# Mutations in a minibinder against a HicA family toxin

The binder covered a largely helical surface of a bacterial HicA family toxin, from a type II toxin-antitoxin system, where aromatic and aliphatic side chains lay among lysines.

Target sequence: MTSVEKLFDRFLNCPSGLRYVEIERVLIYVGFQKILAKGSHVKFKHCNLKSDLIIPVHGNDCKSFYKIYVAKIVKKLMYEKSKK

Starting minibinder, 73 residues: GEEEGEEDYTPEDRKAMNEFIRESIEELRQGDYDSLPLLKRLKNEGRAEVLDPEVREEFKEVLAEVEAKLAQQ

The predicted pose of the binder on its target:
């Protein structure tokens, strides 16, 4: 099992346990494209998501609320894909 | 200003968080409980305090309603 597959598993179960850089790897793995970091904000885009995903990152991490927020978005995207 | 104080949530952060919770409430009302563990974690970590009072109240009410409903099953 690859490290990103392990991170994805952990992310879905306990997103608050991941550091920002690990979350970024998961986002890229599931199809997000990192577009532009503006100061402390990192923006991501996904072809199945109408709104851009923006994550405030301070130092080497982001706040737990955003980790849970992102996890919910990813779960929603994966649910929509499986319903095809 | 560069206000980062103890409460690192900007107006933009609060807006995003309120929108996220409103969507989550709608999902719960429709019987989608897949995110329930994540939502309960968010509440337990004390992050609900950043929500607008009206959104926070509705969130707590809906979580309680869902838990009561599941307890009857």
């Amino acid at each position: 099992m690859t490290s990103v597959e392990k991170l994805f598993d952990r992310f879905l179960n306990c997103p608050s346990g991941l550091r920002y850089v690990e979350i970024e790897r998961v986002l890229i793995y599931v199809g997000f494209q990192k577009i532009l970091a503006k100061g402390s904000h990192v923006k991501f885009k996904h072809c199945n998501l109408k709104s851009d995903l923006i994550i405030p990152v301070h130092g080497n991490d982001c706040k737990s609320f955003y980790k849970i927020y992102v996890a919910k978005i990813v779960k929603k995207l994966m649910y929509e894909k499986s319903k095809k | 200003g560069e206000e980062e104080g103890e409460e690192d949530y900007t107006p933009e952060d609060r807006k995003a968080m309120n929108e996220f919770i409103r969507e989550s409430i709608e999902e719960l009302r429709q019987g989608d409980y897949d995110s329930l563990p994540l939502l309960k974690r968010l509440k337990n970590e004390g992050r609900a305090e950043v929500l607008d009072p009206e959104v926070r109240e509705e969130f707590k009410e809906v979580l309680a309603e869902v838990e009561a409903k599941l307890a009857q099953q």

All structures and binding changes described here were computed, not measured in the laboratory.

Initially, binder M17 and F20 in helix 1 and L38 and L42 in helix 2 covered the hydrophobic patch around target F65 and I68. Binder D13 hydrogen-bonded to target Y66, and binder E27 formed salt bridges with target K72 and K76. Each mutation was made in, and compared with, the best design so far, called the incumbent.

## Trial 1: D8→E

D8→E, in the loop before helix 1, was predicted to be tolerated, with no advantage to carry forward. Aspartate had rested against target K63, while the longer glutamate kept the charge and made a backbone hydrogen bond with that lysine.

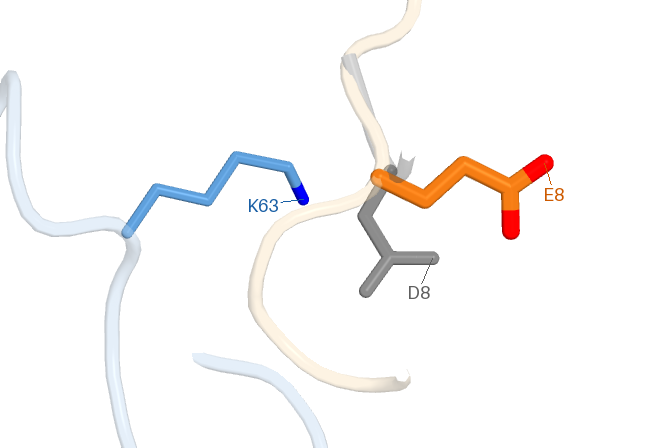
D8→E near target K63, with the old binder laid onto the new pose, the old side chain gray, the new one orange and target residues blue. In every panel, a dashed line is a polar contact in that particular model; the text counts only contacts that most of the models share.

## Trial 2: A16→F

A16→F, in helix 1, ranked better and became the incumbent. Alanine had made no steady contact, whereas phenylalanine lay against target Y66 and Y69, probably burying more aromatic surface. Elsewhere, binder R41 gained contact with target C14, and binder R47 with target S64.

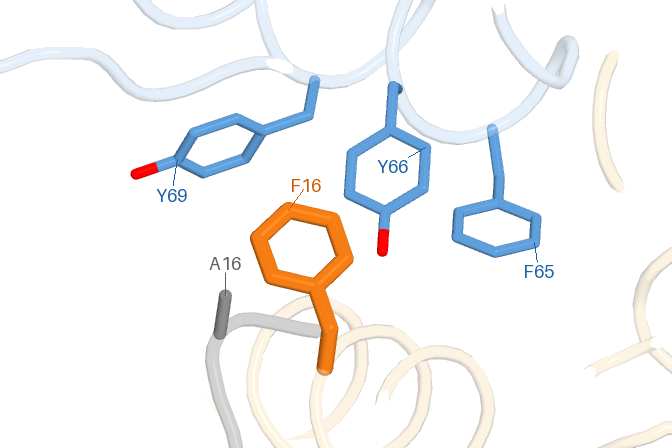
A16→F with target F65, Y66 and Y69.

## Trial 3: R41→H

The predicted effect of R41→H, in helix 2, was neutral, and the incumbent stayed. Arginine had leaned on target C14; histidine only grazed C14 and S16, and binder F20 lost contact with target I68. The arginine contact therefore seemed dispensable.

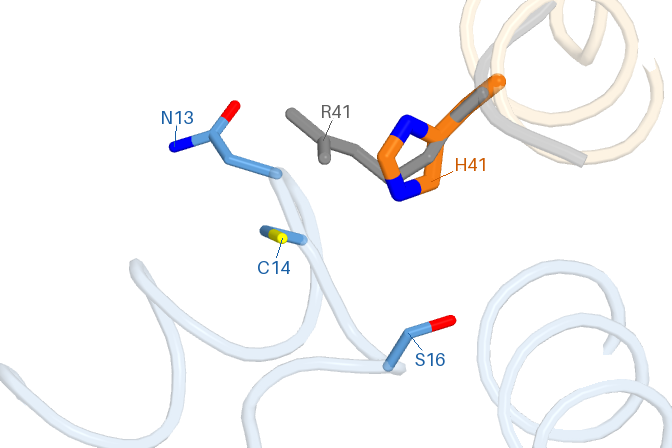
R41→H with target N13, C14 and S16.

## Trial 4: F16→Y

F16→Y was predicted to impair binding and was dropped. Packing against target Y66 and Y69 gave way to glancing contact with I54 and Y66, suggesting that the added hydroxyl fitted poorly. Binder S24 gained a hydrogen bond to target K72, but binder F20 and R41 parted from target I68 and C14, respectively.

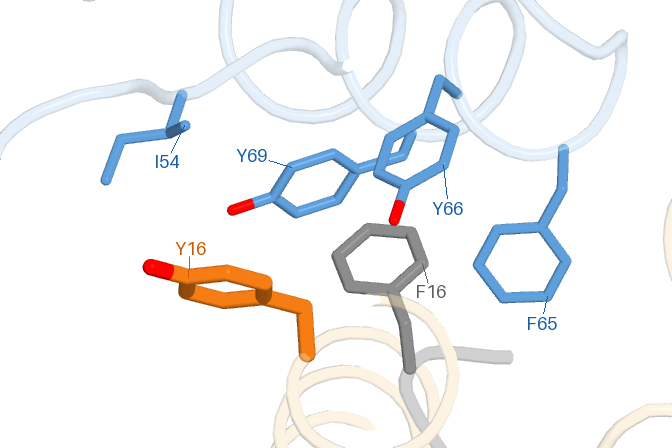
F16→Y with target I54, F65, Y66 and Y69.

## Trial 5: F16→L

F16→L ranked worse than the incumbent. Of the two target tyrosines, leucine reached only Y69, perhaps because it lacked the ring's breadth. Although binder M17 picked up target Y66, binder D13 lost its salt bridge to target K63, and binder F20 lost target I68.

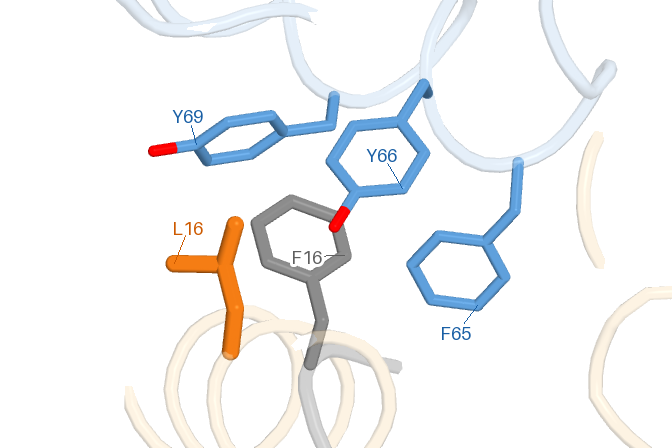
F16→L with target F65, Y66 and Y69.

## Trial 6: F16→M

F16→M had a negative predicted effect, so phenylalanine stayed. Methionine still touched target Y66 and Y69, and binder Y9 also reached Y66. However, the salt bridges from binder D13 and D32 to target K63 and K76, respectively, disappeared, as did binder F20's contact with target I68. Together, the variants suggested that this position suited a rigid ring without a polar group.

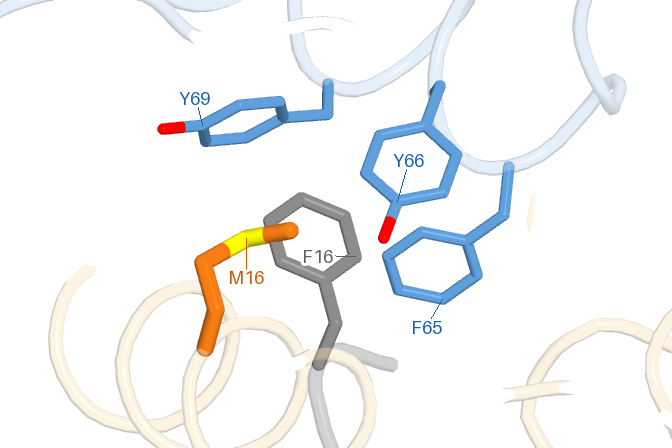
F16→M with target F65, Y66 and Y69.

## Trial 7: R41→W

R41→W was predicted to be damaging and was not kept. Tryptophan exchanged contact with target C14 for S16 and I68, while binder R47 lost its hydrogen bond and packing with target S64. The bulky ring may have disturbed more than it added.

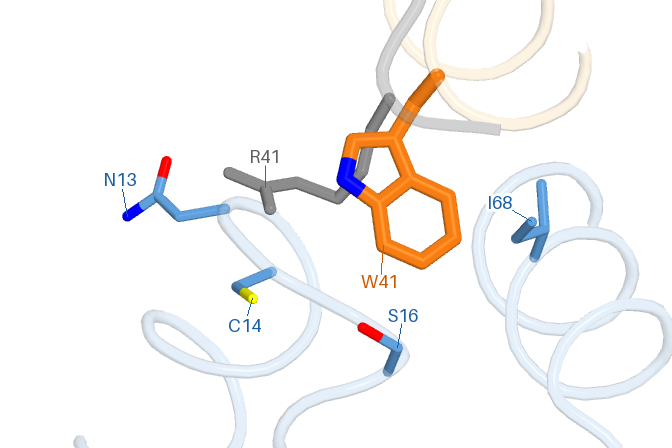
R41→W with target N13, C14, S16 and I68.

## Trial 8: M17→E

M17→E, in helix 1, ranked far worse and was discarded. Methionine had lain against target F65, but the variant could not be placed reliably, leaving its contacts unknown. A charge facing that hydrophobic ring was a plausible cause, since burying a carboxylate is costly.

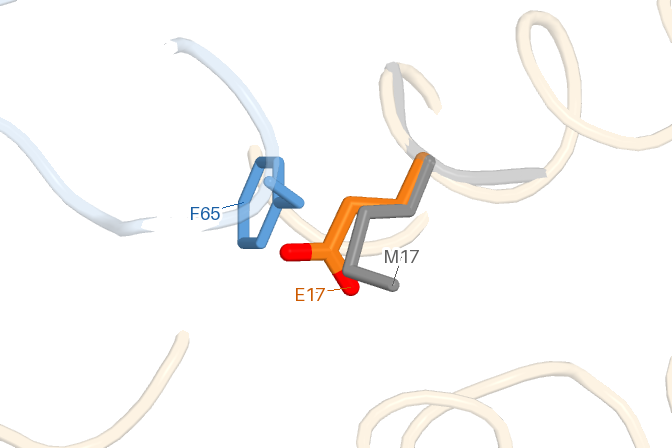
M17→E near target F65, with the variant laid onto the earlier design's pose.

## Trial 9: R41→N

R41→N was predicted to improve binding and joined A16→F in the incumbent. Asparagine gave up arginine's contact with target C14 and formed no lasting replacement, so the contacts did not explain the gain. With histidine neutral and tryptophan worse, a small polar side chain may simply have been easier to accommodate.

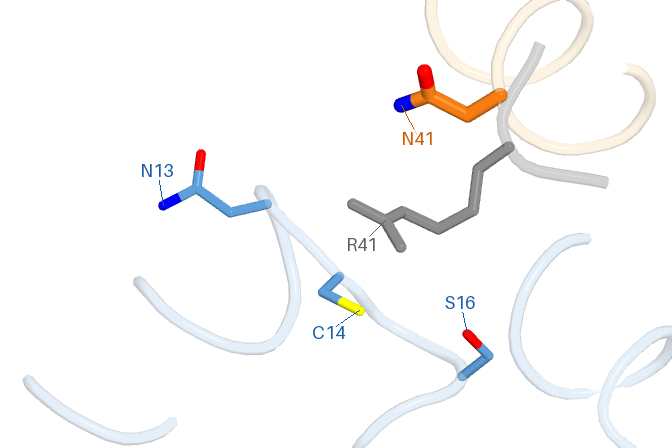
R41→N with target N13, C14 and S16.

## Trial 10: L38→V

The predicted effect of L38→V, in helix 2, was strongly negative, and leucine was retained. Leucine had nestled among target P15, A71, K72 and K75, whereas valine touched only K75. Binder F16 also lost a contact with target F65. Valine was probably too short to fill the site.

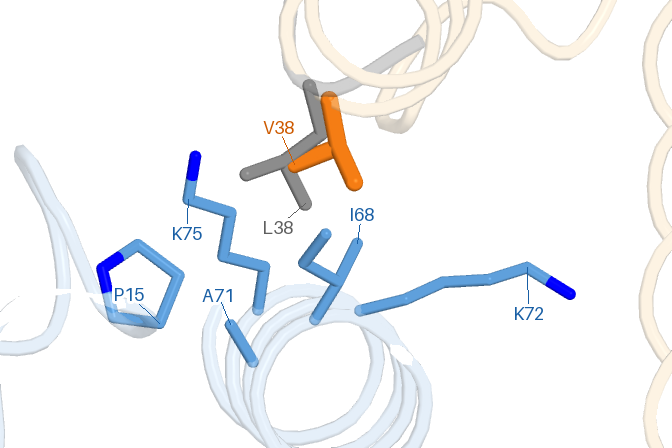
L38→V with target P15, I68, A71, K72 and K75.

## Trial 11: L42→F

L42→F, in helix 2, was predicted to be highly damaging and was rejected. Phenylalanine met target F65 and I68 as leucine had, but the binder shifted, possibly to accommodate the larger ring. Binder D34 gained a backbone hydrogen bond with target K75. Meanwhile, binder E12 lost its hydrogen bond to target H41, and binder I21 and V50 came away from target F65.

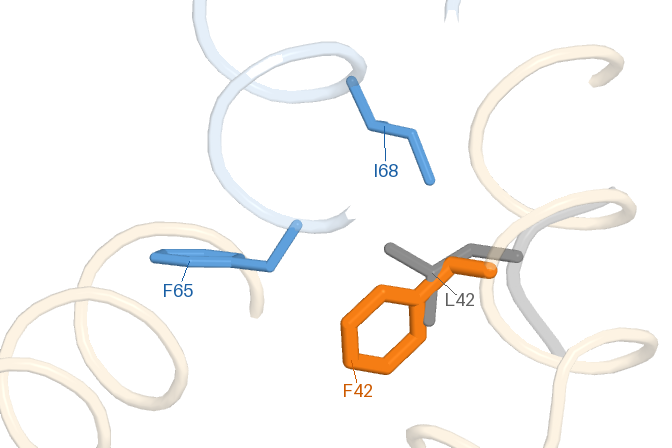
L42→F with target F65 and I68.

## Trial 12: L38→M

L38→M ranked worse, leaving the incumbent unchanged. Methionine kept target K72 and reached I68 but left P15, A71 and K75, and binder L51 lost target F65. A flexible, unbranched chain apparently could not reproduce leucine's fit, despite similar size and hydrophobic character.

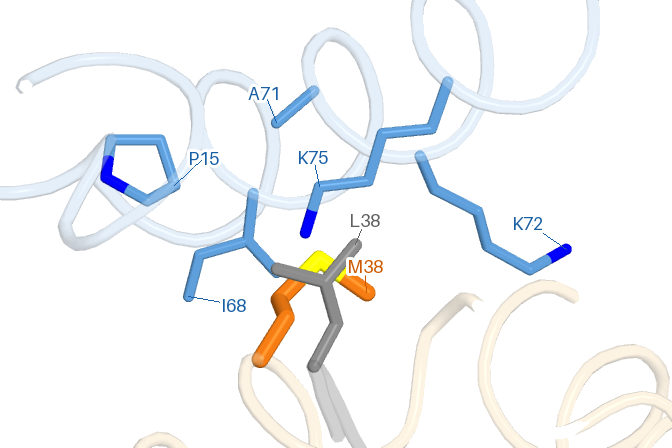
L38→M with target P15, I68, A71, K72 and K75.

## Trial 13: F20→W

F20→W, in helix 1, was predicted to impair binding severely and was dropped. Phenylalanine had spanned target F65, I68, Y69 and K72; tryptophan retained only F65 and Y69. Along the same helix, binder E12 lost its hydrogen bond to target H41, binder D13 its salt bridge to target K63, and binder F16 its contact with target F65. The indole was likely too large for the helix to sit closely.

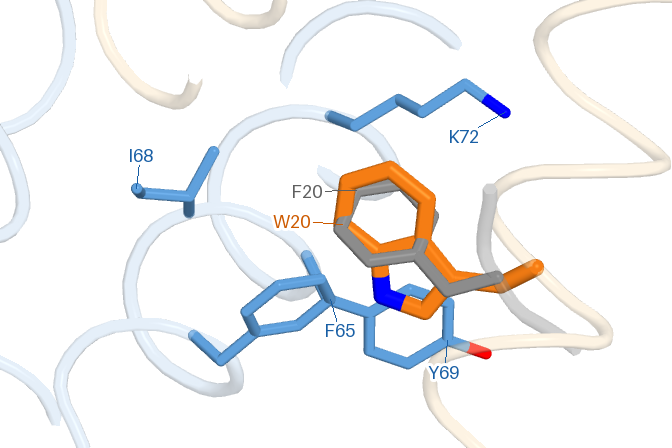
F20→W with target F65, I68, Y69 and K72.

## Trial 14: D13→Y

With D13→Y, in helix 1, the design ranked far worse and was set aside. Aspartate had formed a salt bridge with target K63 and had both touched and hydrogen-bonded to target Y66. No dependable arrangement emerged for the variant, so lost charge and added bulk remained only possible explanations.

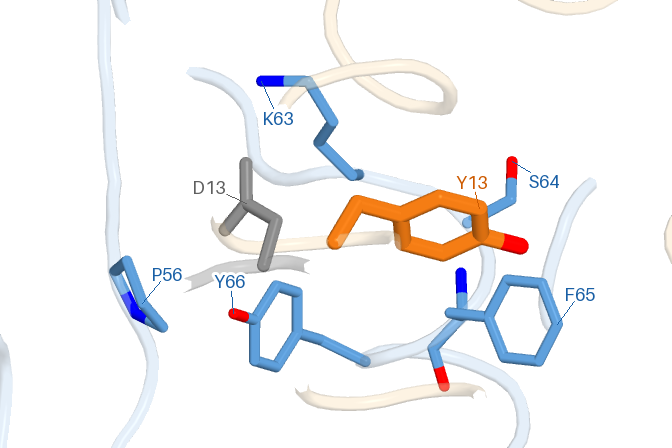
D13→Y near target P56, K63, S64, F65 and Y66, with the variant laid onto the earlier design's pose.

## Trial 15: D34→M

D34→M, in the loop before helix 2, was predicted to be advantageous and entered the incumbent. Aspartate had merely brushed target K76 and Y79, while methionine settled against K75, K76 and Y79. It probably suited the tyrosine ring and the hydrocarbon stems of the lysines. Binder E23 also gained a salt bridge with target K72.

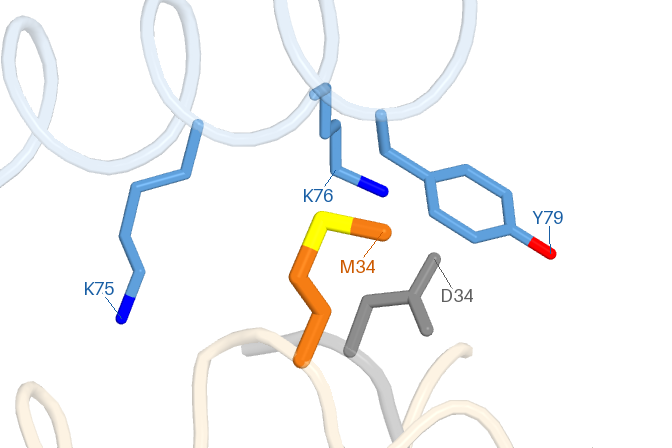
D34→M with target K75, K76 and Y79.

## Trial 16: L38→V

L38→V, now made alongside binder M34, had a strongly negative predicted effect and was not kept. Valine touched target P15 and I68 but lost leucine's contacts with A71, K72 and K75. Binder E45 gained a hydrogen bond to target S16, while binder E12 lost its bond to target H41. The shorter side chain again appeared to underfill the site.

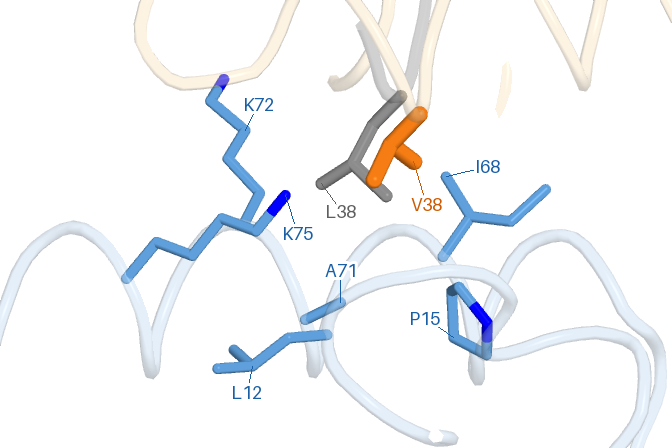
L38→V with target L12, P15, I68, A71, K72 and K75.

## The design with A16→F, D34→M and R41→N

The best design carried these three mutations. It ranked far better than the start, and its interface was predicted with confidence.

Final sequence: GEEEGEEDYTPEDRKFMNEFIRESIEELRQGDYMSLPLLKNLKNEGRAEVLDPEVREEFKEVLAEVEAKLAQQ

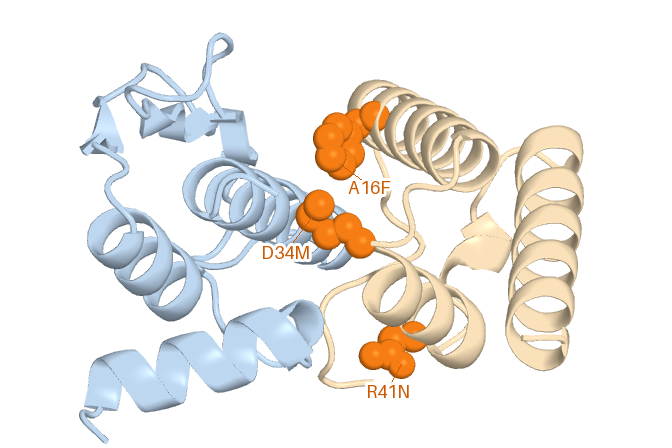
The final complex, with the target pale blue, the binder pale orange and the side chains changed by A16→F, D34→M and R41→N as orange spheres.

## What the predictions favored

The predictions favored a closely fitted hydrophobic face over target F65, Y66, I68 and Y69, extending to P15 and A71. On the binder, this meant phenylalanine at 16 and 20, methionine at 17 and leucine at 38 and 42. Methionine at 34 extended the packing to target Y79, while position 41 did best with a small polar residue.

Around that face, an aspartate at binder position 13 suited target Y66 and K63. Binder E23, E27 and D32 supplied acidic partners for the target's K72 and K76, although their contributions were not tested.

The changes to avoid, by these predictions, were a negative charge at 17, tyrosine at 13, larger aromatic side chains at 20, 41 or 42, a hydroxylated or non-aromatic replacement at 16, and a shorter or unbranched chain at 38. Hydrophobic character alone did not appear sufficient: each core position also favored a particular size and shape.